The target is a GNAT family N-acetyltransferase from an Alphaproteobacteria bacterium.

Target sequence: MMATLIRRATADDAARIGAIARAAYAKYVSRIGREPAPMVADFAGHIAAEHVVVVKTAGVVDGYMVAWAETDAYFVDNIAVGPARQGRGLGRKLMAHAADEAKRRHLPAIRLYTNAAMTENLSMYAHMEFIETHRVVEKGFARVYMRWTVPAGEK

Starting minibinder: NDSGSPEAKRVRREVMRIAYKLQRAGALSAEYVEIVRKVAKDASLARLKRILGVLQSAEARLN

Structure prediction before any mutation:
């Protein structure tokens, strides 16, 4: 049984996080015709802004989440788990952390988007009880925005 | 798991009625509604009620 830890990212994590993002999003390049935003994101900047947590298994960073509080939601900008570690619930653990952060901050919801071509992500978020709120083309990407509402008894 | 209970079945039917209504109104994509159908099929009563609440809020905003 491997120990799983979520902690705030530090500057030393930036290269590993970038590698995870590139590995996890690589399969979508052909579907989208360009690199998804997480593959070229400024992770060092997000780490300095304290927007990033990592999930570790047995001392190894296997996934990350970039997120921050907005006025009426905790916004998850992007989230990824290394391909070799996918299917083991690490993404759900990171999203559970986001839910805890939303509750701690008294925010009513988590908000996120995924590219319309990332059908696996759309299905995963719907299974986590996210509801699609709208679709929009932004920065040349076809994005599906989704919202998870903090249950009333937990706010 | 109470996903087969009479109350769960009633709530599941209402979830799908509203999801389809939102789809017809252009508020939800057909793709998303199909995922809701699959999720709702085996969902517990508690989960169905949460989904229903979210859909009802979206339905209220149609007007």
């Amino acid at each position: 049984m491997m120990a799983t830890l979520i902690r705030r990212a530090t500057a030393d994590d930036a290269a590993r996080i970038g590698a995870i993002a590139r590995a996890a999003y690589a399969k979508y390049v052909s579907r989208i015709g360009r690199e998804p935003a997480p593959m070229v994101a400024d992770f060092a900047g997000h780490i300095a802004a304290e927007h990033v947590v990592v999930v570790k298994t047995a001392g190894v960073v296997d996934g990350y989440m970039v997120a921050w509080a907005e006025t009426d939601a905790y916004f998850v900008d992007n989230i990824a788990v290394g391909p070799a570690r996918q299917g083991r619930g690490l993404g759900r653990k990171l999203m559970a952390h986001a839910a805890d952060e939303a509750k701690r901050r008294h925010l009513p919801a988590i908000r996120l988007y995924t590219n319309a071509a990332m059908t696996e992500n759309l299905s995963m978020y719907a299974h986590m009880e996210f509801i699609e709120t709208h679709r929009v083309v932004e920065k040349g990407f076809a994005r599906v925005y989704m919202r998870w509402t903090v249950p009333a008894g937990e706010k | 798991n109470d996903s087969g209970s009479p109350e769960a079945k009633r709530v599941r039917r209402e979830v799908m009625r509203i999801a389809y209504k939102l789809q017809r109104a252009g508020a939800l994509s057909a793709e998303y509604v199909e995922i809701v159908r699959k999720v709702a099929k085996d969902a517990s009563l508690a989960r169905l009620k949460r989904i229903l609440g979210v859909l009802q809020s979206a339905e209220a905003r149609l007007n």

Nobody has measured binding here; every structure and outcome is a computed prediction.

Q: In the binder's loop, A27 grazes target T133, and L28 rests on target I131 and E132. Does A27->V + L28->M leave predicted binding unchanged?

A: No, it goes up. V27 settles against T133, M28 keeps only I131, and binder S29 and Y32 gain backbone hydrogen bonds. Valine may fill a gap, though this round cannot divide the credit. This becomes the baseline, which changes only when a round improves on it.

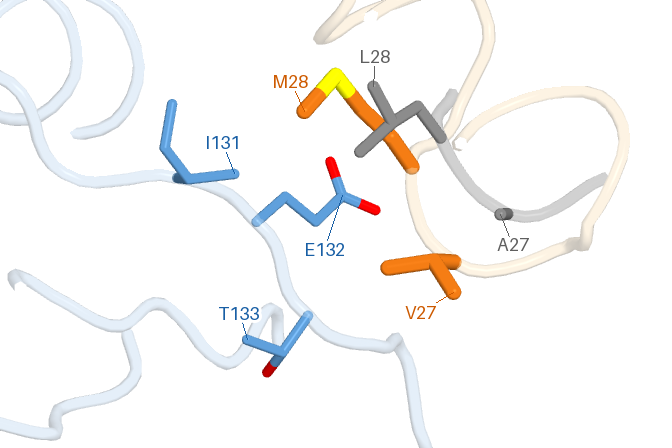
A27->V + L28->M beside target I131, E132 and T133, with old side chains gray, new ones orange and target residues blue. Dashes in these pictures mark polar contacts in a single prediction; a bond that most other predictions lack is treated as absent in the text.

Q: Binder S29, in the same loop, hydrogen-bonds to target E132 and R135. If we can afford only improvements, does S29->A qualify?

A: It doesn't; predicted binding drops sharply, and the binder has no reliable placement. Alanine lacks the hydroxyl that probably ties this loop down.

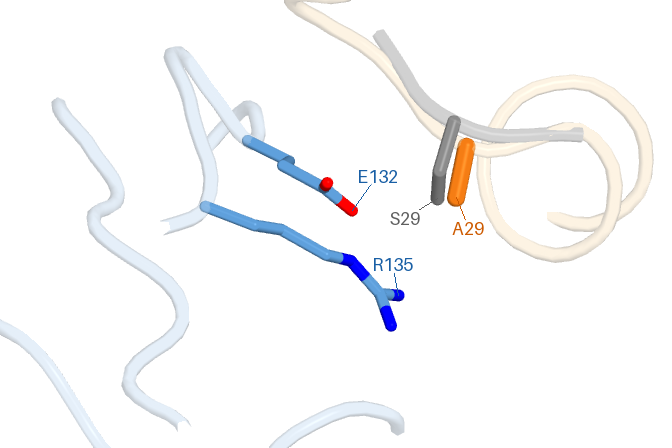
S29->A beside target E132 and R135.

Q: Binder Y32, on helix 2, hydrogen-bonds to the backbone of target A126 and F130 and touches I131, E132 and M146. Does Y32->R make the binder stick better?

A: No, binding is predicted to be far worse, with no dependable pose. A flexible, charged chain seems a poor substitute for a ring that covers nonpolar surface while positioning a hydroxyl.

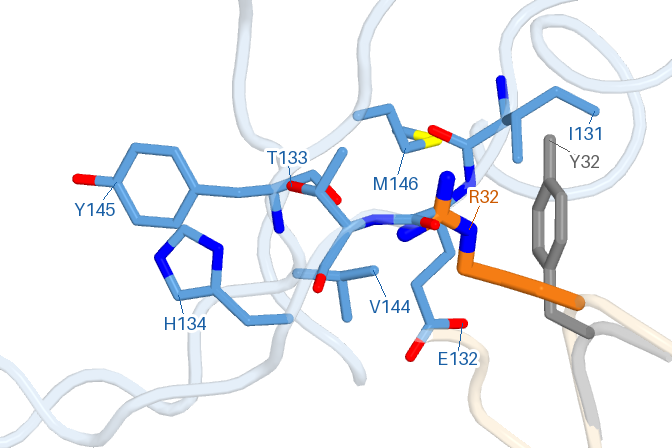
Y32->R laid onto the earlier pose, near target I131, E132 and M146.

Q: Binder E31, on helix 2, forms a salt bridge with target R135. Can you tell me whether E31->R affects binding?

A: It seems to: modelled binding weakens greatly, and the placement becomes uncertain. The swap likely turns an attraction into a repulsion.

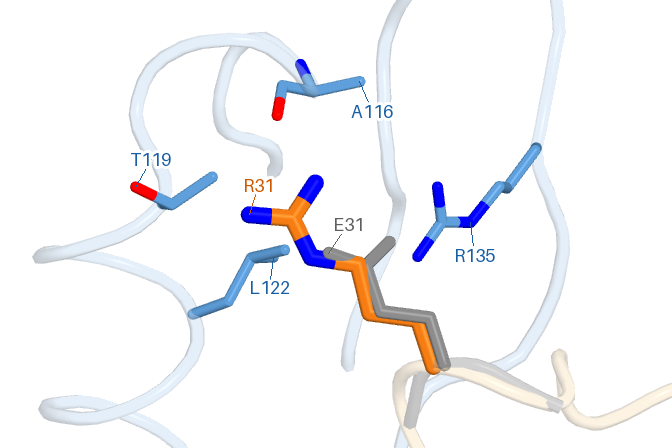
E31->R laid onto the earlier pose, near target L122 and R135.

Q: Binder Y32 holds the target's A126 and F130 backbone, while S57, on helix 3, touches target T149. Is Y32->H + S57->L an upgrade over the baseline?

A: No, it's a large predicted downgrade, without a trustworthy pose. Histidine has less reach than tyrosine, and leucine adds greasy bulk beside a threonine; either could be responsible.

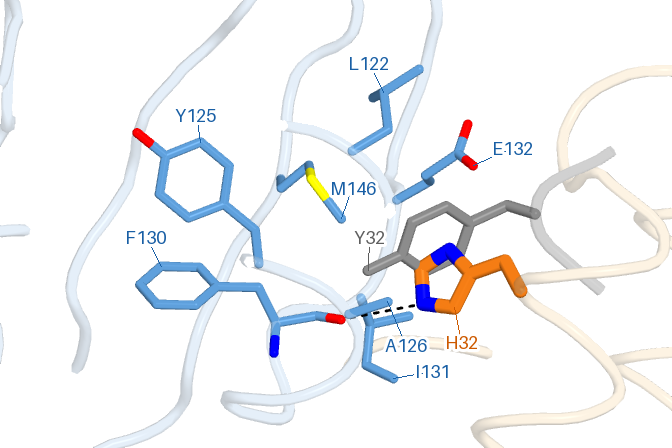
Y32->H near target A126, F130 and M146.

Q: Binder M28, in the loop, leans on target I131. With M28->Y, is binding tightened or loosened?

A: Much loosened, by the look of the prediction, which cannot settle on a pose. A rigid ring may not fit where methionine and leucine do.

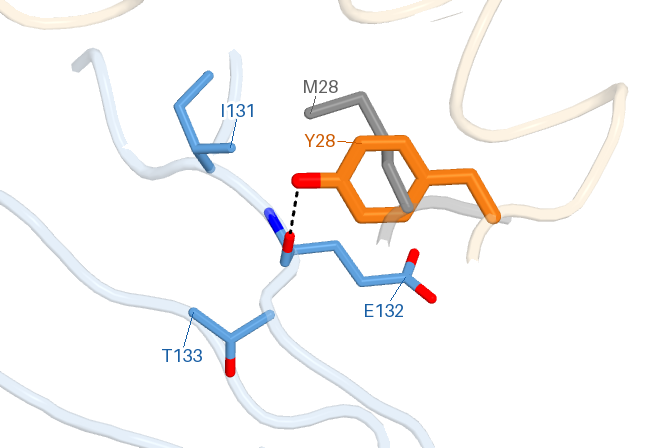
M28->Y beside target I131, E132 and T133.

Q: Binder I35, on helix 2, touches only target L122 in the baseline. Does I35->L leave binding unchanged?

A: No, predicted binding rises greatly. L35 meets L122, S123 and A126, while binder I51 reaches target E129 and binder V54 reaches target W148. Leucine branches farther from the backbone and suits helices, which may seat it better against the target's helix. This is our new baseline.

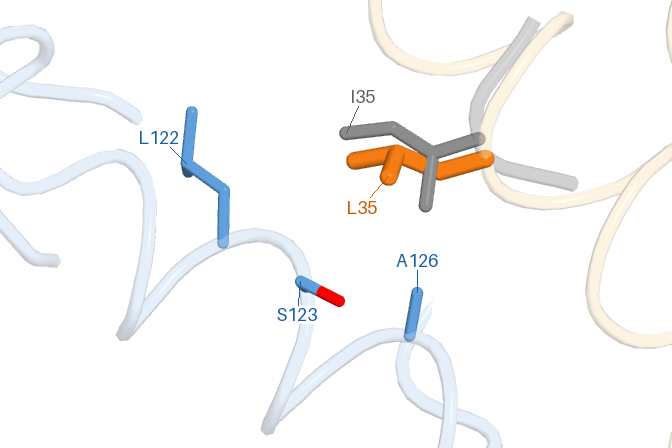
I35->L against target L122, S123 and A126.

Q: Binder V27 sits against target T133. On a budget reserved for gains, does V27->A qualify?

A: It doesn't; predicted binding goes down. Alanine only brushes E132, T133 and H134, suggesting that valine's two extra methyl groups make useful contact.

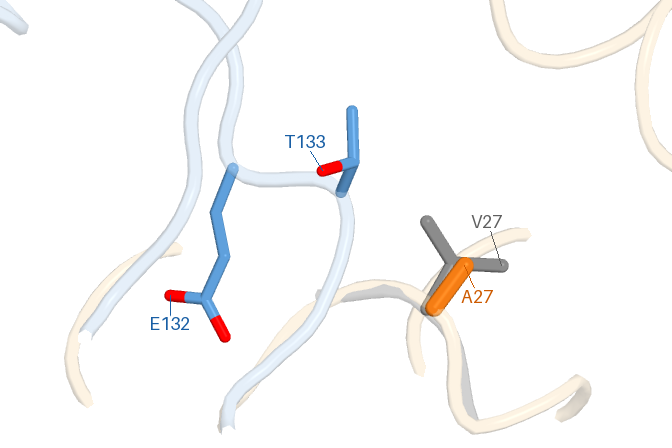
V27->A beside target E132 and T133.

Q: Binder M28 touches target I131. Binder R47, on helix 3, bonds to the backbone of target H127 and forms a salt bridge with E129. In your view, does M28->L + R47->M improve the grip?

A: No, modelled binding is much worse, and no convincing pose emerges. Methionine cannot replace arginine's polar bonds, a plausible cause, but neither swap is tested alone.

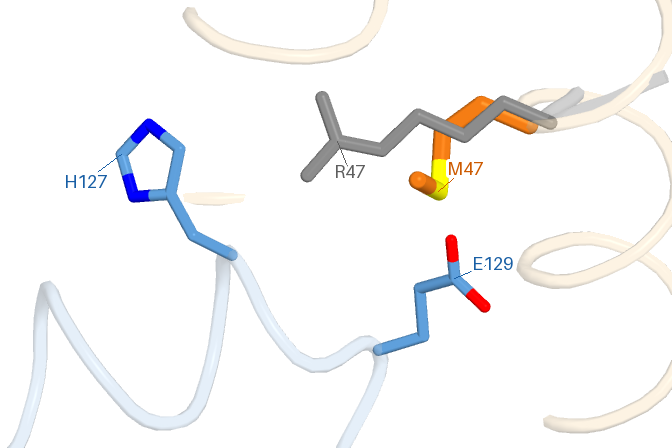
R47->M laid onto the earlier pose, near target H127 and E129.

Q: Binder I51, on helix 3, lies against target E129. Does I51->V affect binding?

A: It seems to: predicted binding weakens sharply, and the pose is in doubt. Losing one carbon may leave a gap, though that contact hardly explains so large an effect.

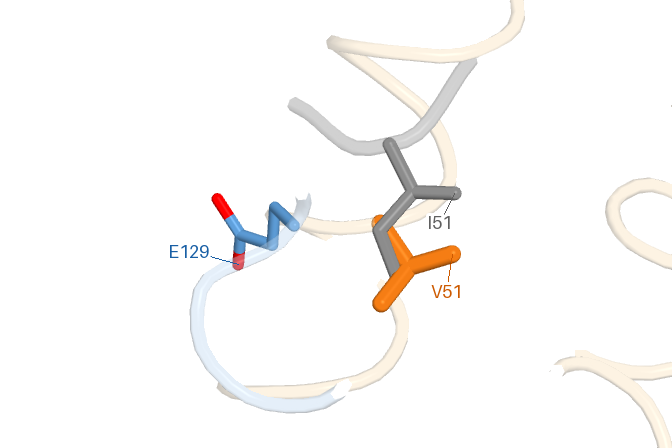
I51->V beside target E129.

Q: Binder Y32 spans target A126, F130, I131, E132 and M146. Binder V54, on helix 3, touches target I131, W148 and T149. Is Y32->L + V54->E an upgrade?

A: No, it's a steep downgrade in the prediction, with no reliable placement. Leucine forfeits tyrosine's hydrogen bonds, and glutamate brings negative charge near target E129. Either might do the damage.

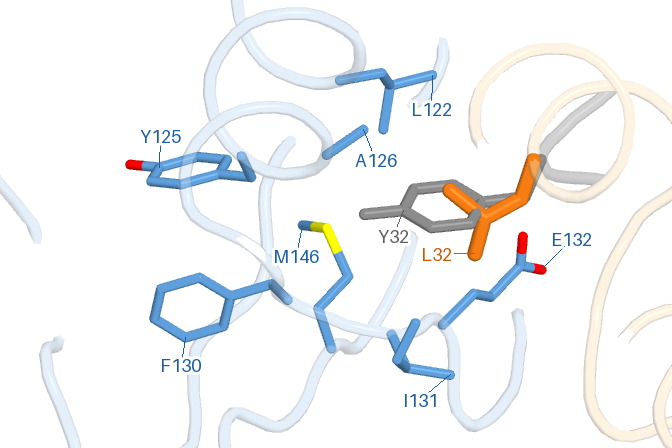
Y32->L laid onto the earlier pose, near target A126, F130 and M146.

Q: Back at binder M28 and its contact with target I131, does M28->N tighten or loosen binding?

A: Predicted binding loosens greatly, leaving the pose unresolved. Asparagine is short and polar; given tyrosine's result too, this spot seems to prefer a flexible nonpolar chain.

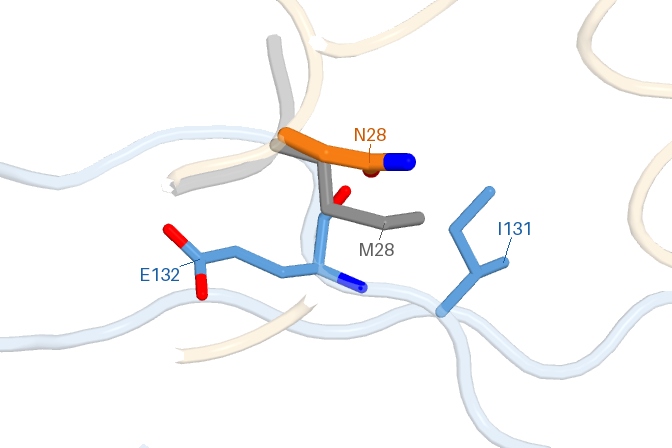
M28->N beside target I131 and E132.

Q: Binder I51 rests against the acidic target residue E129. Does I51->R leave binding unchanged?

A: No, predicted binding falls a long way. R51 still touches E129 and hydrogen-bonds to the backbone of target A126, but binder Y32 loses its own bond there and its packing against F130, and V27 leaves T133. Arginine apparently disturbs tyrosine's seat. With valine also faring badly, isoleucine's size and shape may matter.

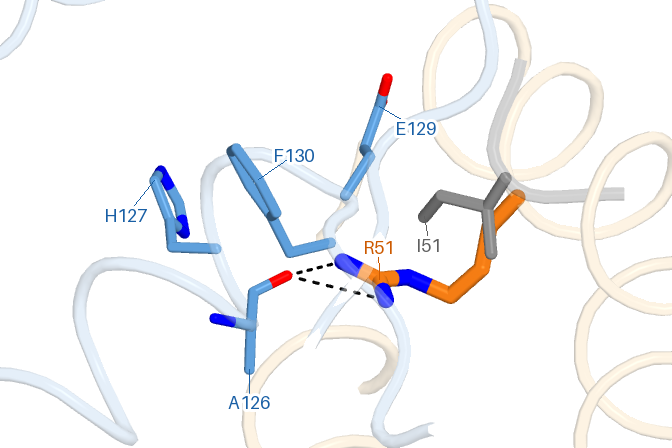
I51->R near target A126, E129 and F130.

Q: Binder E31 pairs with target R135. If only better binders earn a place, does E31->D qualify?

A: It doesn't; computed binding plunges, and no pose is convincing. Aspartate keeps the charge but is one carbon shorter and less comfortable in helices, so charge alone seems insufficient.

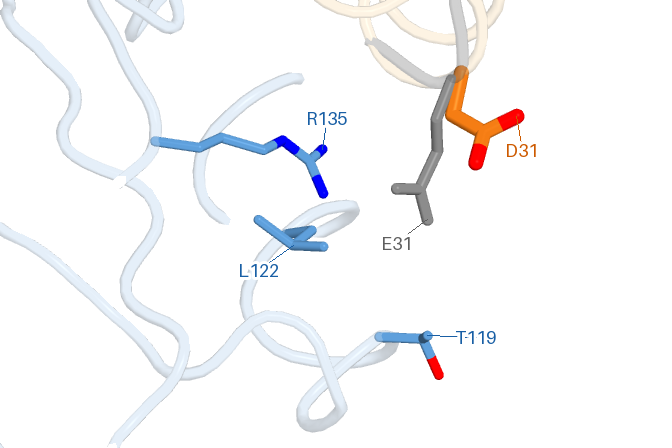
E31->D near target L122 and R135.

Q: On helix 2, binder Y32 holds the target's A126 and F130 backbone, and V39 touches target A126 and H127. Would you expect Y32->N + V39->A to stick better?

A: No, predicted binding is far worse, and the binder moves elsewhere. N32 hydrogen-bonds to the backbone of target A48, and A39 skims target A44. Shrinking both side chains probably leaves too little to hold the original site.

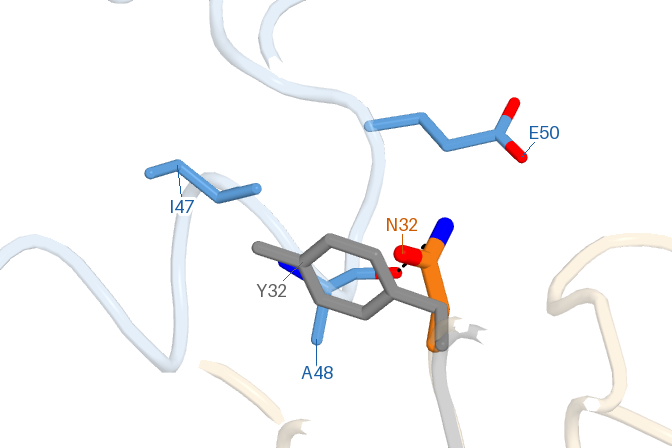
Y32->N with the old binder laid onto the new pose, near target I47, A48 and E50.

Q: Binder V54 touches target I131, W148 and T149. Tell me, does V54->K affect binding?

A: It seems to: predicted binding improves greatly. K54 keeps I131 and W148, reaches E129 and hydrogen-bonds to the backbone of T149, although binder M28 loses touch with I131. Lysine's carbon chain can pack as valine does, while its amine adds a polar bond, which likely explains the gain. This becomes the baseline.

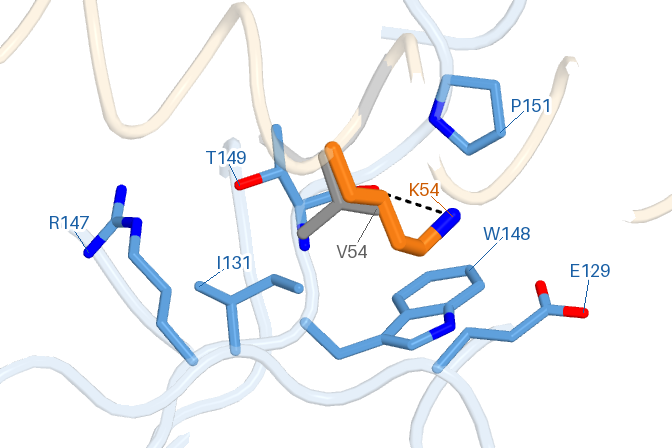
V54->K among target E129, I131, W148 and T149.

Q: Binder S29 bonds to target E132 and R135, and binder K54 bonds to the backbone of target T149. Is S29->E + K54->V an upgrade?

A: No, it's a major predicted downgrade, with no settled pose. Reverting to valine gives up lysine's bond, but the previous baseline held its pose with valine. That points to E29, perhaps too large and repelled by target E132.

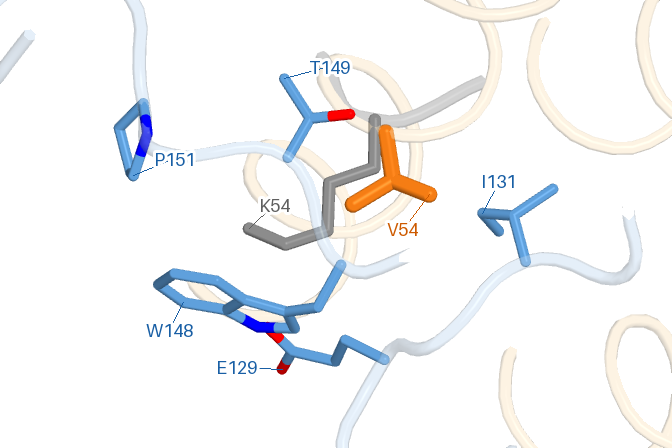
K54->V laid onto the earlier pose, near target E129, W148 and T149.

Q: Binder V39 touches target A126 and H127. Binder R61, on helix 3, lies against target R147 despite their like charges. With V39->W + R61->W, is binding tightened or loosened?

A: Greatly loosened, in the prediction, and the placement is unreliable. Two bulky rings may crowd the interface, outweighing any relief from repulsion, but we cannot separate their effects.

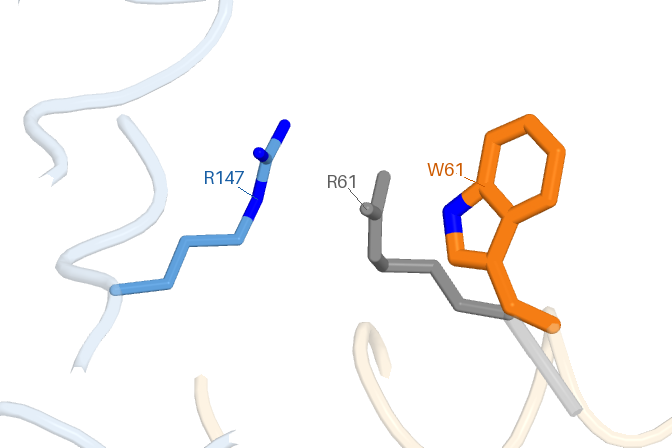
R61->W laid onto the earlier pose, beside target R147.

Q: Binder Y32 still bonds to the target's A126 and F130 backbone and covers I131, E132 and M146. Does Y32->N alone leave binding unchanged?

A: No, predicted binding drops steeply, with no credible pose. Asparagine can hydrogen-bond but presumably lacks the reach and broad face of tyrosine.

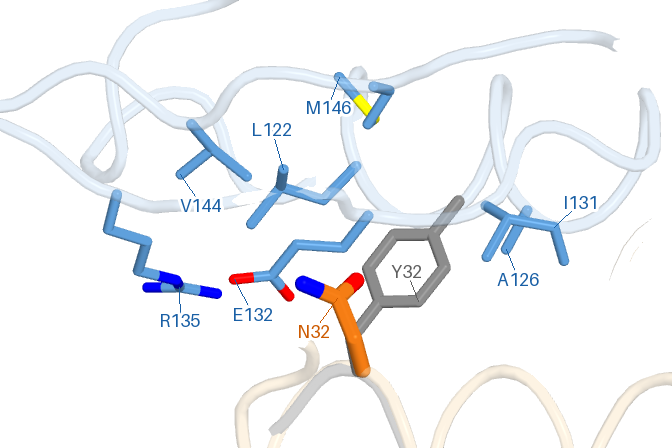
Y32->N laid onto the earlier pose, near target A126, I131, E132 and M146.

The best design carries A27->V + L28->M + I35->L + V54->K. It has a confidently modelled interface and is predicted to bind far better than the start.

Final sequence: NDSGSPEAKRVRREVMRIAYKLQRAGVMSAEYVELVRKVAKDASLARLKRILGKLQSAEARLN

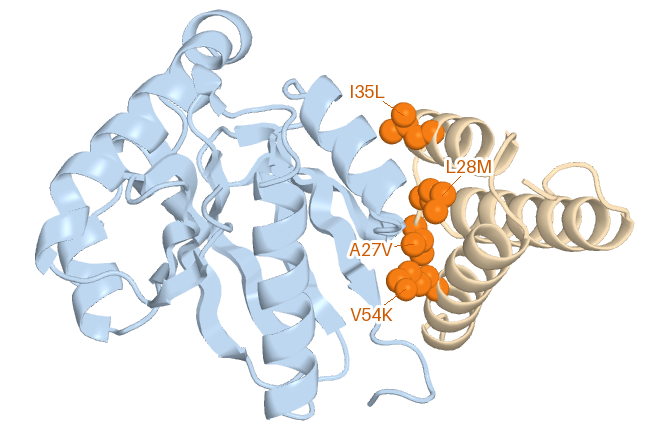
The final complex, with the target pale blue, the binder pale orange and side chains that differ from the start as orange spheres.

So what does this target want? The predictions favor tyrosine at binder position 32, bonding to the target's A126 and F130 backbone, with leucine at 35 against the L122 helix. They favor serine at 29 for target E132 and R135, and full-length glutamate at 31 for R135. In the loop, valine suits 27, and a flexible nonpolar chain suits 28. On helix 3, they favor isoleucine at 51 and lysine at 54, reaching the target's T149 backbone. Binder R47 and R50 form salt bridges with target E129, though neither is tested alone.

The predictions argue against replacing binder Y32 or S29, shortening or reversing the charge of E31, putting a ring or a short polar group at 28, and shrinking or charging I51.